# Mutations in a minibinder against a Bradyrhizobium protein

The starting design was a 63-residue minibinder that laid one strand alongside a target strand and rested a helix on the neighbouring surface. Its target was an AMP-binding enzyme C-terminal domain-containing protein from Bradyrhizobium. All structures and binding effects described here were predicted by a model, and none is an experimental finding.

Target sequence: MTQRMNYRSVTPAAGREKDVIVRGGSAISPIEIERALLSHPLVRDAAVFGAPDPVLGQRVAAVVQLEGGSDEAAIDNILGATREQLADYKVPELLVVVDAVPRNPLGEIDRHALAQLIFGIPAHQRLQ

Starting design: MSRFSFKIYFRFGGKLQVFSFVFTDDDDDDDDEDERERRLRMMRRAIRFAYRAWLRMLRRAAQ

Folding the sequences together gives this model.
């Protein structure tokens, strides 16, 4: 690793690299993965975030709202289509089907709040 | 009295590992806000349980 923190396409205001998923040293954009998931006709809404991992730092996780009932075949179809668009390490390793993706009043996904609610990440980690 | 269920899918060895959860809500005396928070807590516990089990499976497969 030649630099401690790389320049990425991160807006400097309040949006430092806090939304970027880092898996085994690889920087992964949740937006890229969300777009791939949303391109699938069975996916109504999606939010992508990092799940804590003691070895890799994070793994790619997703919550999805489906256009119908969930079954294993539908999930296989969604993930198979995602693998055709993305490198394998970017494909979600954890997928939870939810009734609705949590969004703020402006329709924005709060990925830190989602990760905190699901995995209990302390709030002070979001600000560093 | 209401029931809700959800499924959690994990990738393992080119296949999906599925965890299914069913919960029964006995106390329905409050509005949607309390139910939403309870569902989130129960989903969080279930996801954490399933994630730890899946990480254990990954470690065993590497031995």
């Amino acid at each position: 690793m030649t630099q401690r923190m790389n320049y990425r396409s991160v807006t400097p205001a309040a949006g430092r690299e806090k939304d970027v998923i880092v898996r085994g040293g690889s920087a992964i954009s949740p937006i890229e993965i969300e777009r791939a998931l949303l391109s699938h006709p069975l996916v109504r809404d999606a939010a992508v975030f990092g799940a804590p991992d003691p070895v890799l730092g994070q793994r790619v996780a997703a919550v999805v709202q489906l256009e119908g009932g969930s079954d294993e075949a539908a999930i296989d179809n969604i993930l198979g289509a995602t693998r055709e668009q993305l490198a394998d390490y970017k494909v979600p390793e954890l997928l939870v089907v939810v009734d609705a993706v949590p969004r703020n009043p402006l329709g924005e996904i709060d990925r830190h709040a989602l990760a905190q609610l699901i995995f209990g990440i302390p709030a002070h980690q979001r600000l560093q | 009295m209401s029931r809700f269920s959800f499924k959690i899918y994990f990738r393992f060895g080119g296949k999906l590992q599925v965890f299914s959860f069913v919960f029964t809500d006995d106390d329905d005396d409050d509005d949607d806000e309390d139910e939403r928070e309870r569902r989130l807590r129960m989903m969080r516990r279930a996801i954490r349980f399933a994630y730890r089990a899946w990480l254990r499976m990954l470690r065993r497969a590497a031995q």

Binder Tyr9 and Arg11 formed backbone hydrogen bonds with target Leu95 and Glu93. Along the binder helix, Arg44, Ile47 and Arg48 met the target's Leu117 to Phe119 segment, while Tyr51 and Trp54 reached target Pro52 and Arg59, respectively.

## Tyr9 to Glu

Binder Tyr9, which lay against target Ile75, Leu95 and Val97, became Glu. In this variant, the predicted interaction was greatly weakened, and the starting sequence remained the working design. No reliable binding pose emerged, probably because a charged carboxylate suited this hydrophobic patch poorly.

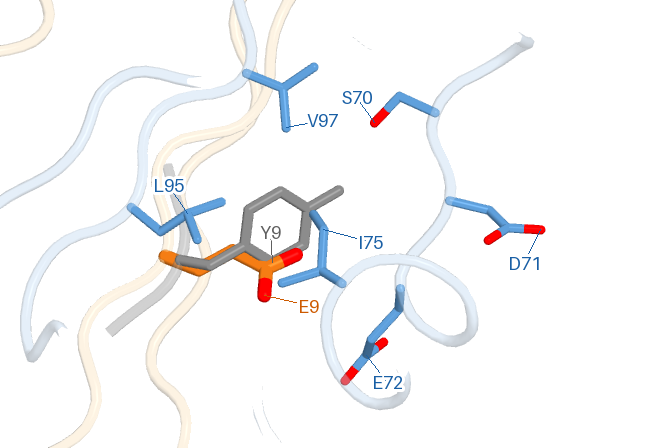
Tyr9 to Glu, with the old side chain in gray, the new one in orange, and target residues including Ile75, Leu95 and Val97 in blue. In every panel, a dashed line is a polar contact in that particular model; only those that persist from model to model count as bonds in the text.

## Trp54 to Asp

Binder Trp54 rested on target Arg59 and Glu93. Its mutation to Asp worsened predicted binding sharply and was dropped. The binder could not be placed with confidence. Asp likely offered too little surface while bringing negative charge near target Glu93.

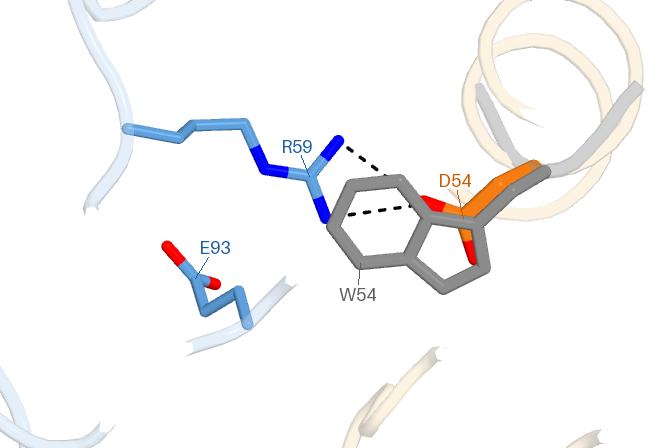
Trp54 to Asp, with target Arg59 and Glu93.

## Phe10 to Ile and Arg39 to Phe

Binder Phe10, which touched target Leu94, became Ile, and binder Arg39, which had no stable partner, became Phe. Relative to the working design, modelled binding improved greatly, and both mutations were kept.

Ile10 still touched target Leu94, while Phe39 gained a hydrophobic contact with target Val98. Binder Lys7 and Tyr9 also acquired hydrogen bonds to target Ser70. Isoleucine's preference for strands and the added nonpolar surface may both have helped, but their contributions could not be separated.

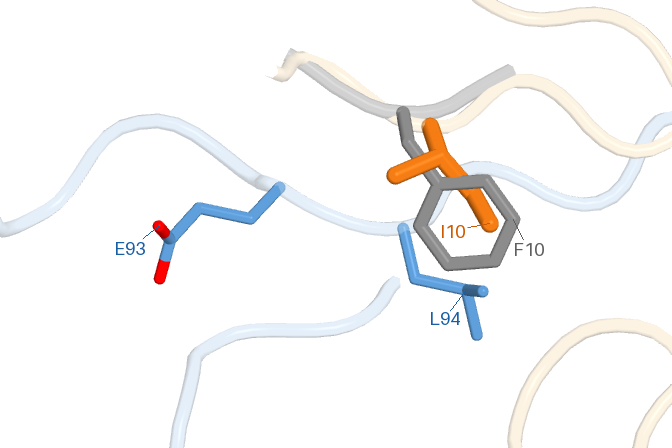
Phe10 to Ile, with target Glu93 and Leu94.

## Trp54 to Asp, alongside Ile10 and Phe39

Binder Trp54, now contacting target Leu94 as well as Arg59 and Glu93, again became Asp. This design fell far below the working design in predicted binding and was discarded. Its pose was again uncertain, suggesting that gains elsewhere could not replace the indole ring.

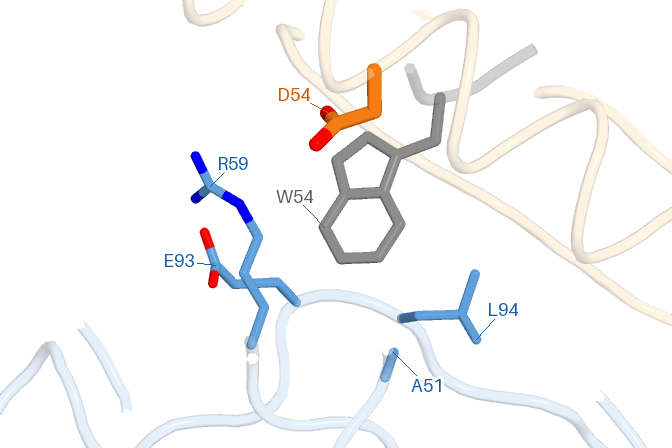
Trp54 to Asp, laid onto the earlier design's pose, with target Ala51, Arg59, Glu93 and Leu94.

## Ile47 to Leu

Binder Ile47, seated among target Val96, Ile118 and Phe119, became Leu. The computed affinity declined, so Ile stayed. Leu47 retained the first two contacts but not the third. The two side chains are equal in size, so moving the branch point away from the backbone plausibly impaired the fit.

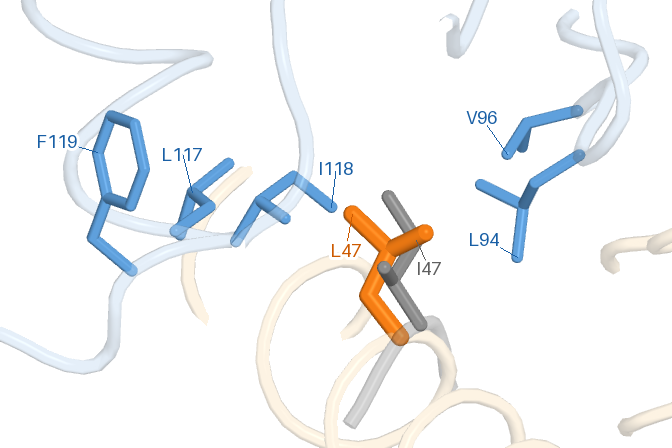
Ile47 to Leu, with target residues including Val96, Ile118 and Phe119.

## Lys7 to Thr

Binder Lys7, which hydrogen-bonded to the backbone of target Ser70 and paired with target Val97, became Thr. The modelled interaction gained strength, and this became the working design. Thr7 kept the backbone pairing but gave up the Ser70 bond. Being beta-branched, threonine may have steadied the strand enough to outweigh that loss.

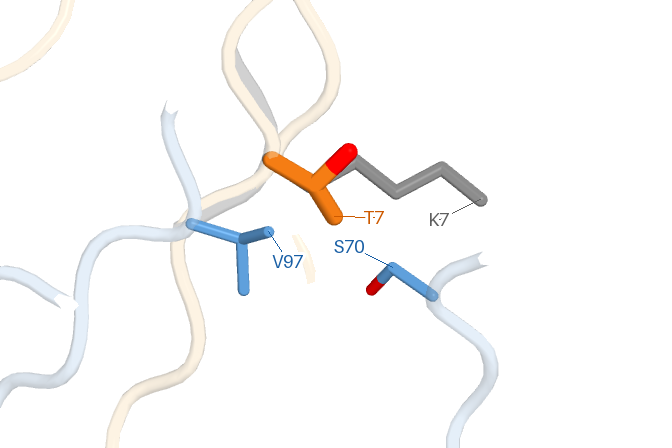
Lys7 to Thr, with target Ser70 and Val97.

## Arg44 to His and Tyr51 to Phe

Binder Arg44 hydrogen-bonded to the backbone of target Leu117. Binder Tyr51 did likewise with target Pro52 and leaned on target Pro52 and Phe119. With His44 and Phe51 in their places, the predicted interaction was much weakened, and neither was kept.

His44 touched target Leu117 and Phe51 touched target Ala51 and Pro52, but both hydrogen bonds were gone. Either loss could have contributed.

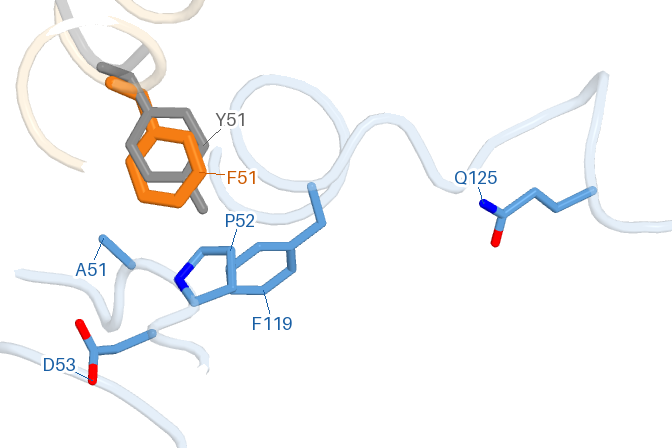
Tyr51 to Phe, with target residues including Ala51, Pro52 and Phe119.

## Glu35 to Arg

Binder Glu35, on the helix, made no lasting contact with the target. Its mutation to Arg left predicted binding about the same and was not adopted. Arg35 found no partner either, which probably explained why the charge reversal was tolerated.

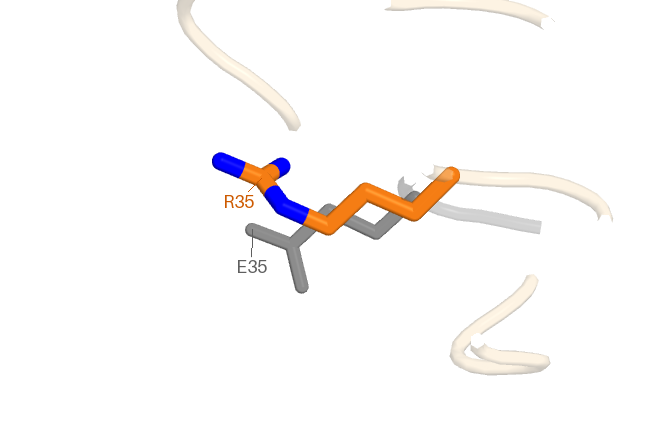
Glu35 to Arg, with no target residue near enough to be drawn.

## Tyr51 to Phe

Binder Tyr51, with its hydrogen bond to the target Pro52 backbone, was next changed to Phe alone. Computed binding deteriorated severely relative to the working design, and Tyr was retained. The Phe51 ring still lay against target Pro52 and Phe119. Since only the hydroxyl had been removed, its hydrogen bond appeared to be a major contributor.

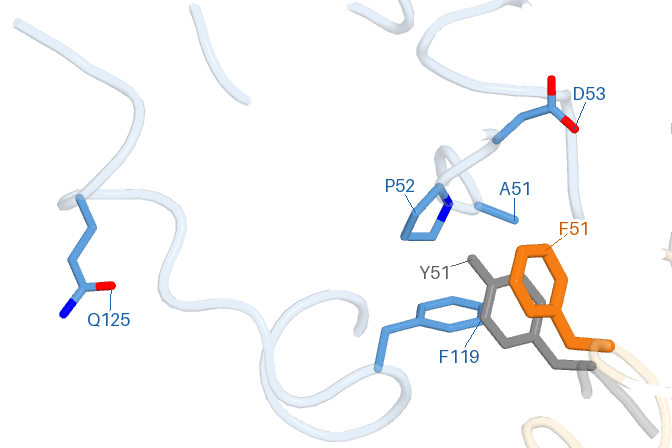
Tyr51 to Phe, with target residues including Pro52, Asp53 and Phe119.

## Tyr51 to Val

Binder Tyr51, spanning target Pro52 and Phe119, then became Val. The variant underperformed the working design by a wide margin in predicted binding and was set aside. Val51 only grazed target Leu94, and was presumably too short to replace either the ring or its hydroxyl.

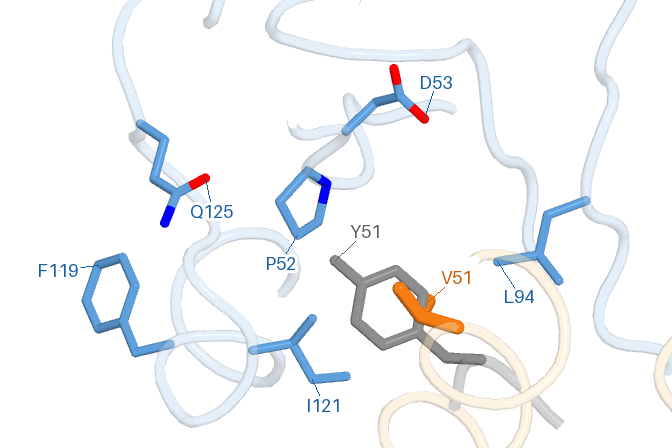
Tyr51 to Val, with target residues including Pro52, Leu94 and Phe119.

## Arg48 to Trp

Binder Arg48, which hydrogen-bonded to the backbone of target Ile118, became Trp. The expected affinity declined, and Arg was kept. Trp48 merely brushed that residue. A flexible hydrogen-bond donor seemed better suited than a rigid ring to the end of this target helix.

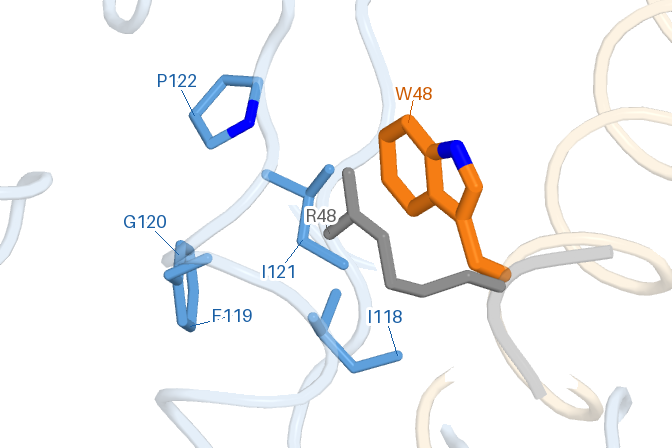
Arg48 to Trp, with target residues Ile118 through Pro122.

## Ile47 to Val

Binder Ile47, still against target Val96, Ile118 and Phe119, was shortened to Val. The predicted interaction grew stronger, and the mutation was carried forward. Val47 contacted target Val96, Leu117 and Ile118. Binder Met43 and Arg44 also settled against target Leu117, and binder Arg36 formed a salt bridge with target Asp110.

Both Val and Leu lost the Phe119 contact, so that loss could not explain their opposite outcomes. A smaller side chain that remained beta-branched may have let the helix sit more favorably.

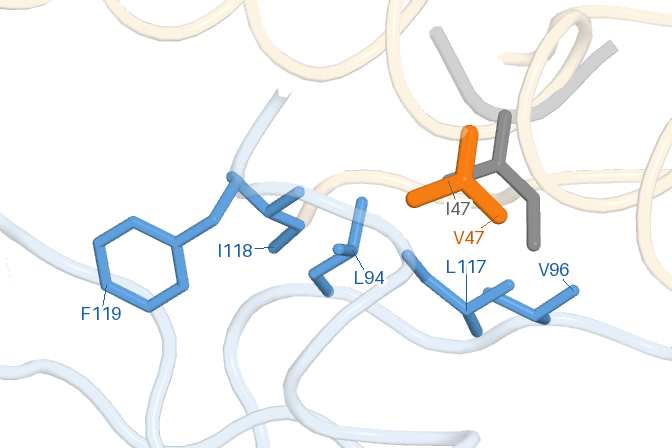
Ile47 to Val, with target residues including Val96, Leu117 and Ile118.

## Tyr9 to Ser and Arg44 to Met

Binder Tyr9 hydrogen-bonded to target Ser70 and covered target Asp71, Glu72, Ile75 and Val97, while binder Arg44 touched target Leu117. When they became Ser and Met, the modelled interaction was drastically weakened, and the pair was rejected. No dependable pose remained. Loss of the ring was a plausible cause, given the earlier Glu result, but Met44 could not be ruled out.

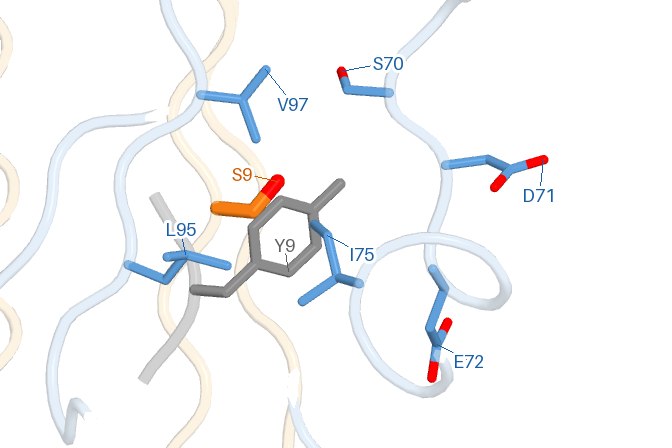
Tyr9 to Ser, with target residues including Ser70, Ile75 and Val97.

## Glu37 to Arg

Binder Glu37, on the helix, had no consistent target partner. Its mutation to Arg worsened predicted binding and was dropped. Arg37 likewise had none, but binder Arg36 lost its salt bridge to target Asp110, and binder Arg48 lost a hydrogen bond to target Leu117. The effect was perhaps indirect, arising from extra positive charge in an arginine-rich helix.

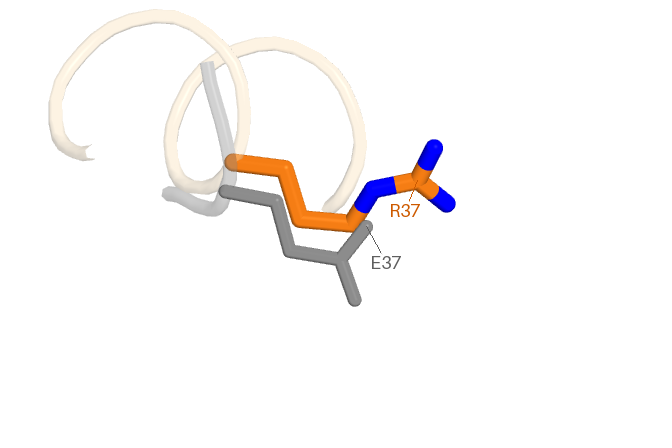
Glu37 to Arg, with no target residue close enough to be shown.

## Trp54 to Gly

Binder Trp54, by now touching target Ala51, Arg59, Glu93 and Leu94, became Gly. Computed binding deteriorated steeply, leaving the working design unchanged. Gly54 held no stable contact, and although binder Phe12 picked up target Arg59 and Glu93, this apparently did not compensate. Since Gly added no charge, the result pointed to the missing ring, possibly compounded by a less stable helix.

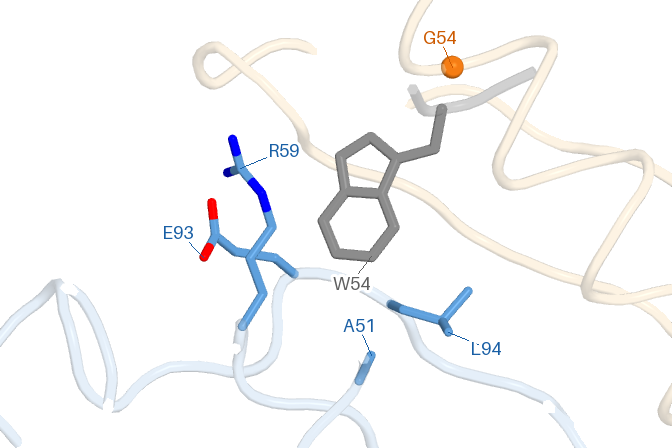
Trp54 to Gly, with target Ala51, Arg59, Glu93 and Leu94.

## Phe49 to Ala and Trp54 to Asp

Binder Phe49, which lacked a regular target contact, became Ala, while binder Trp54, on the patch around target Arg59, became Asp. The design ranked far below the working design in predicted binding and was discarded. It had no well-defined pose. Asp54 alone had done the same in earlier designs and probably sufficed here, while the effect of Ala49 remained unknown.

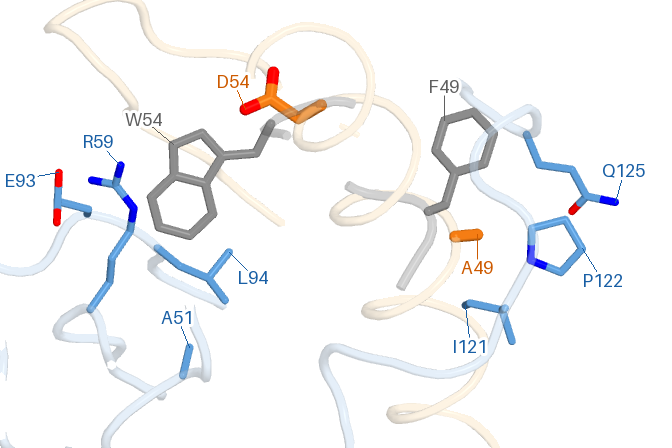
Trp54 to Asp and Phe49 to Ala, with target residues including Arg59, Glu93, Leu94 and Ile121.

## The final design and what the predictions favored

The best design carried Lys7 to Thr, Phe10 to Ile, Arg39 to Phe and Ile47 to Val. It had a confidently modelled interface and far better predicted binding than the start.

Final design: MSRFSFTIYIRFGGKLQVFSFVFTDDDDDDDDEDERERFLRMMRRAVRFAYRAWLRMLRRAAQ

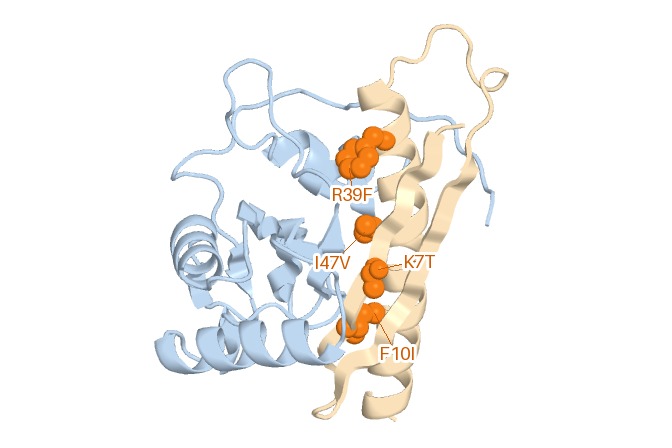
The final complex, with the target in pale blue, the binder in pale orange, and side chains that differ from the start as orange spheres.

The predictions favored a binder strand paired with target Glu93, Leu95 and Val97, with beta-branched Thr at position 7 and Tyr at 9 covering target Ile75 and Val97. Binder Arg11, never varied, added a salt bridge to target Asp88. Binder Ile10 and Phe39 were tested only together, and Phe39 had no steady contact in the final complex.

On the binder helix, the predictions favored compact Val at 47, Arg at 48 and Tyr at 51 to donate hydrogen bonds to the target backbone, and the broad ring of Trp at 54. They weighed against Arg at 37, Leu at 47 and Trp at 48, and most heavily against removing the Tyr51 hydroxyl or trading the rings at 9, 51 and 54 for small or acidic side chains.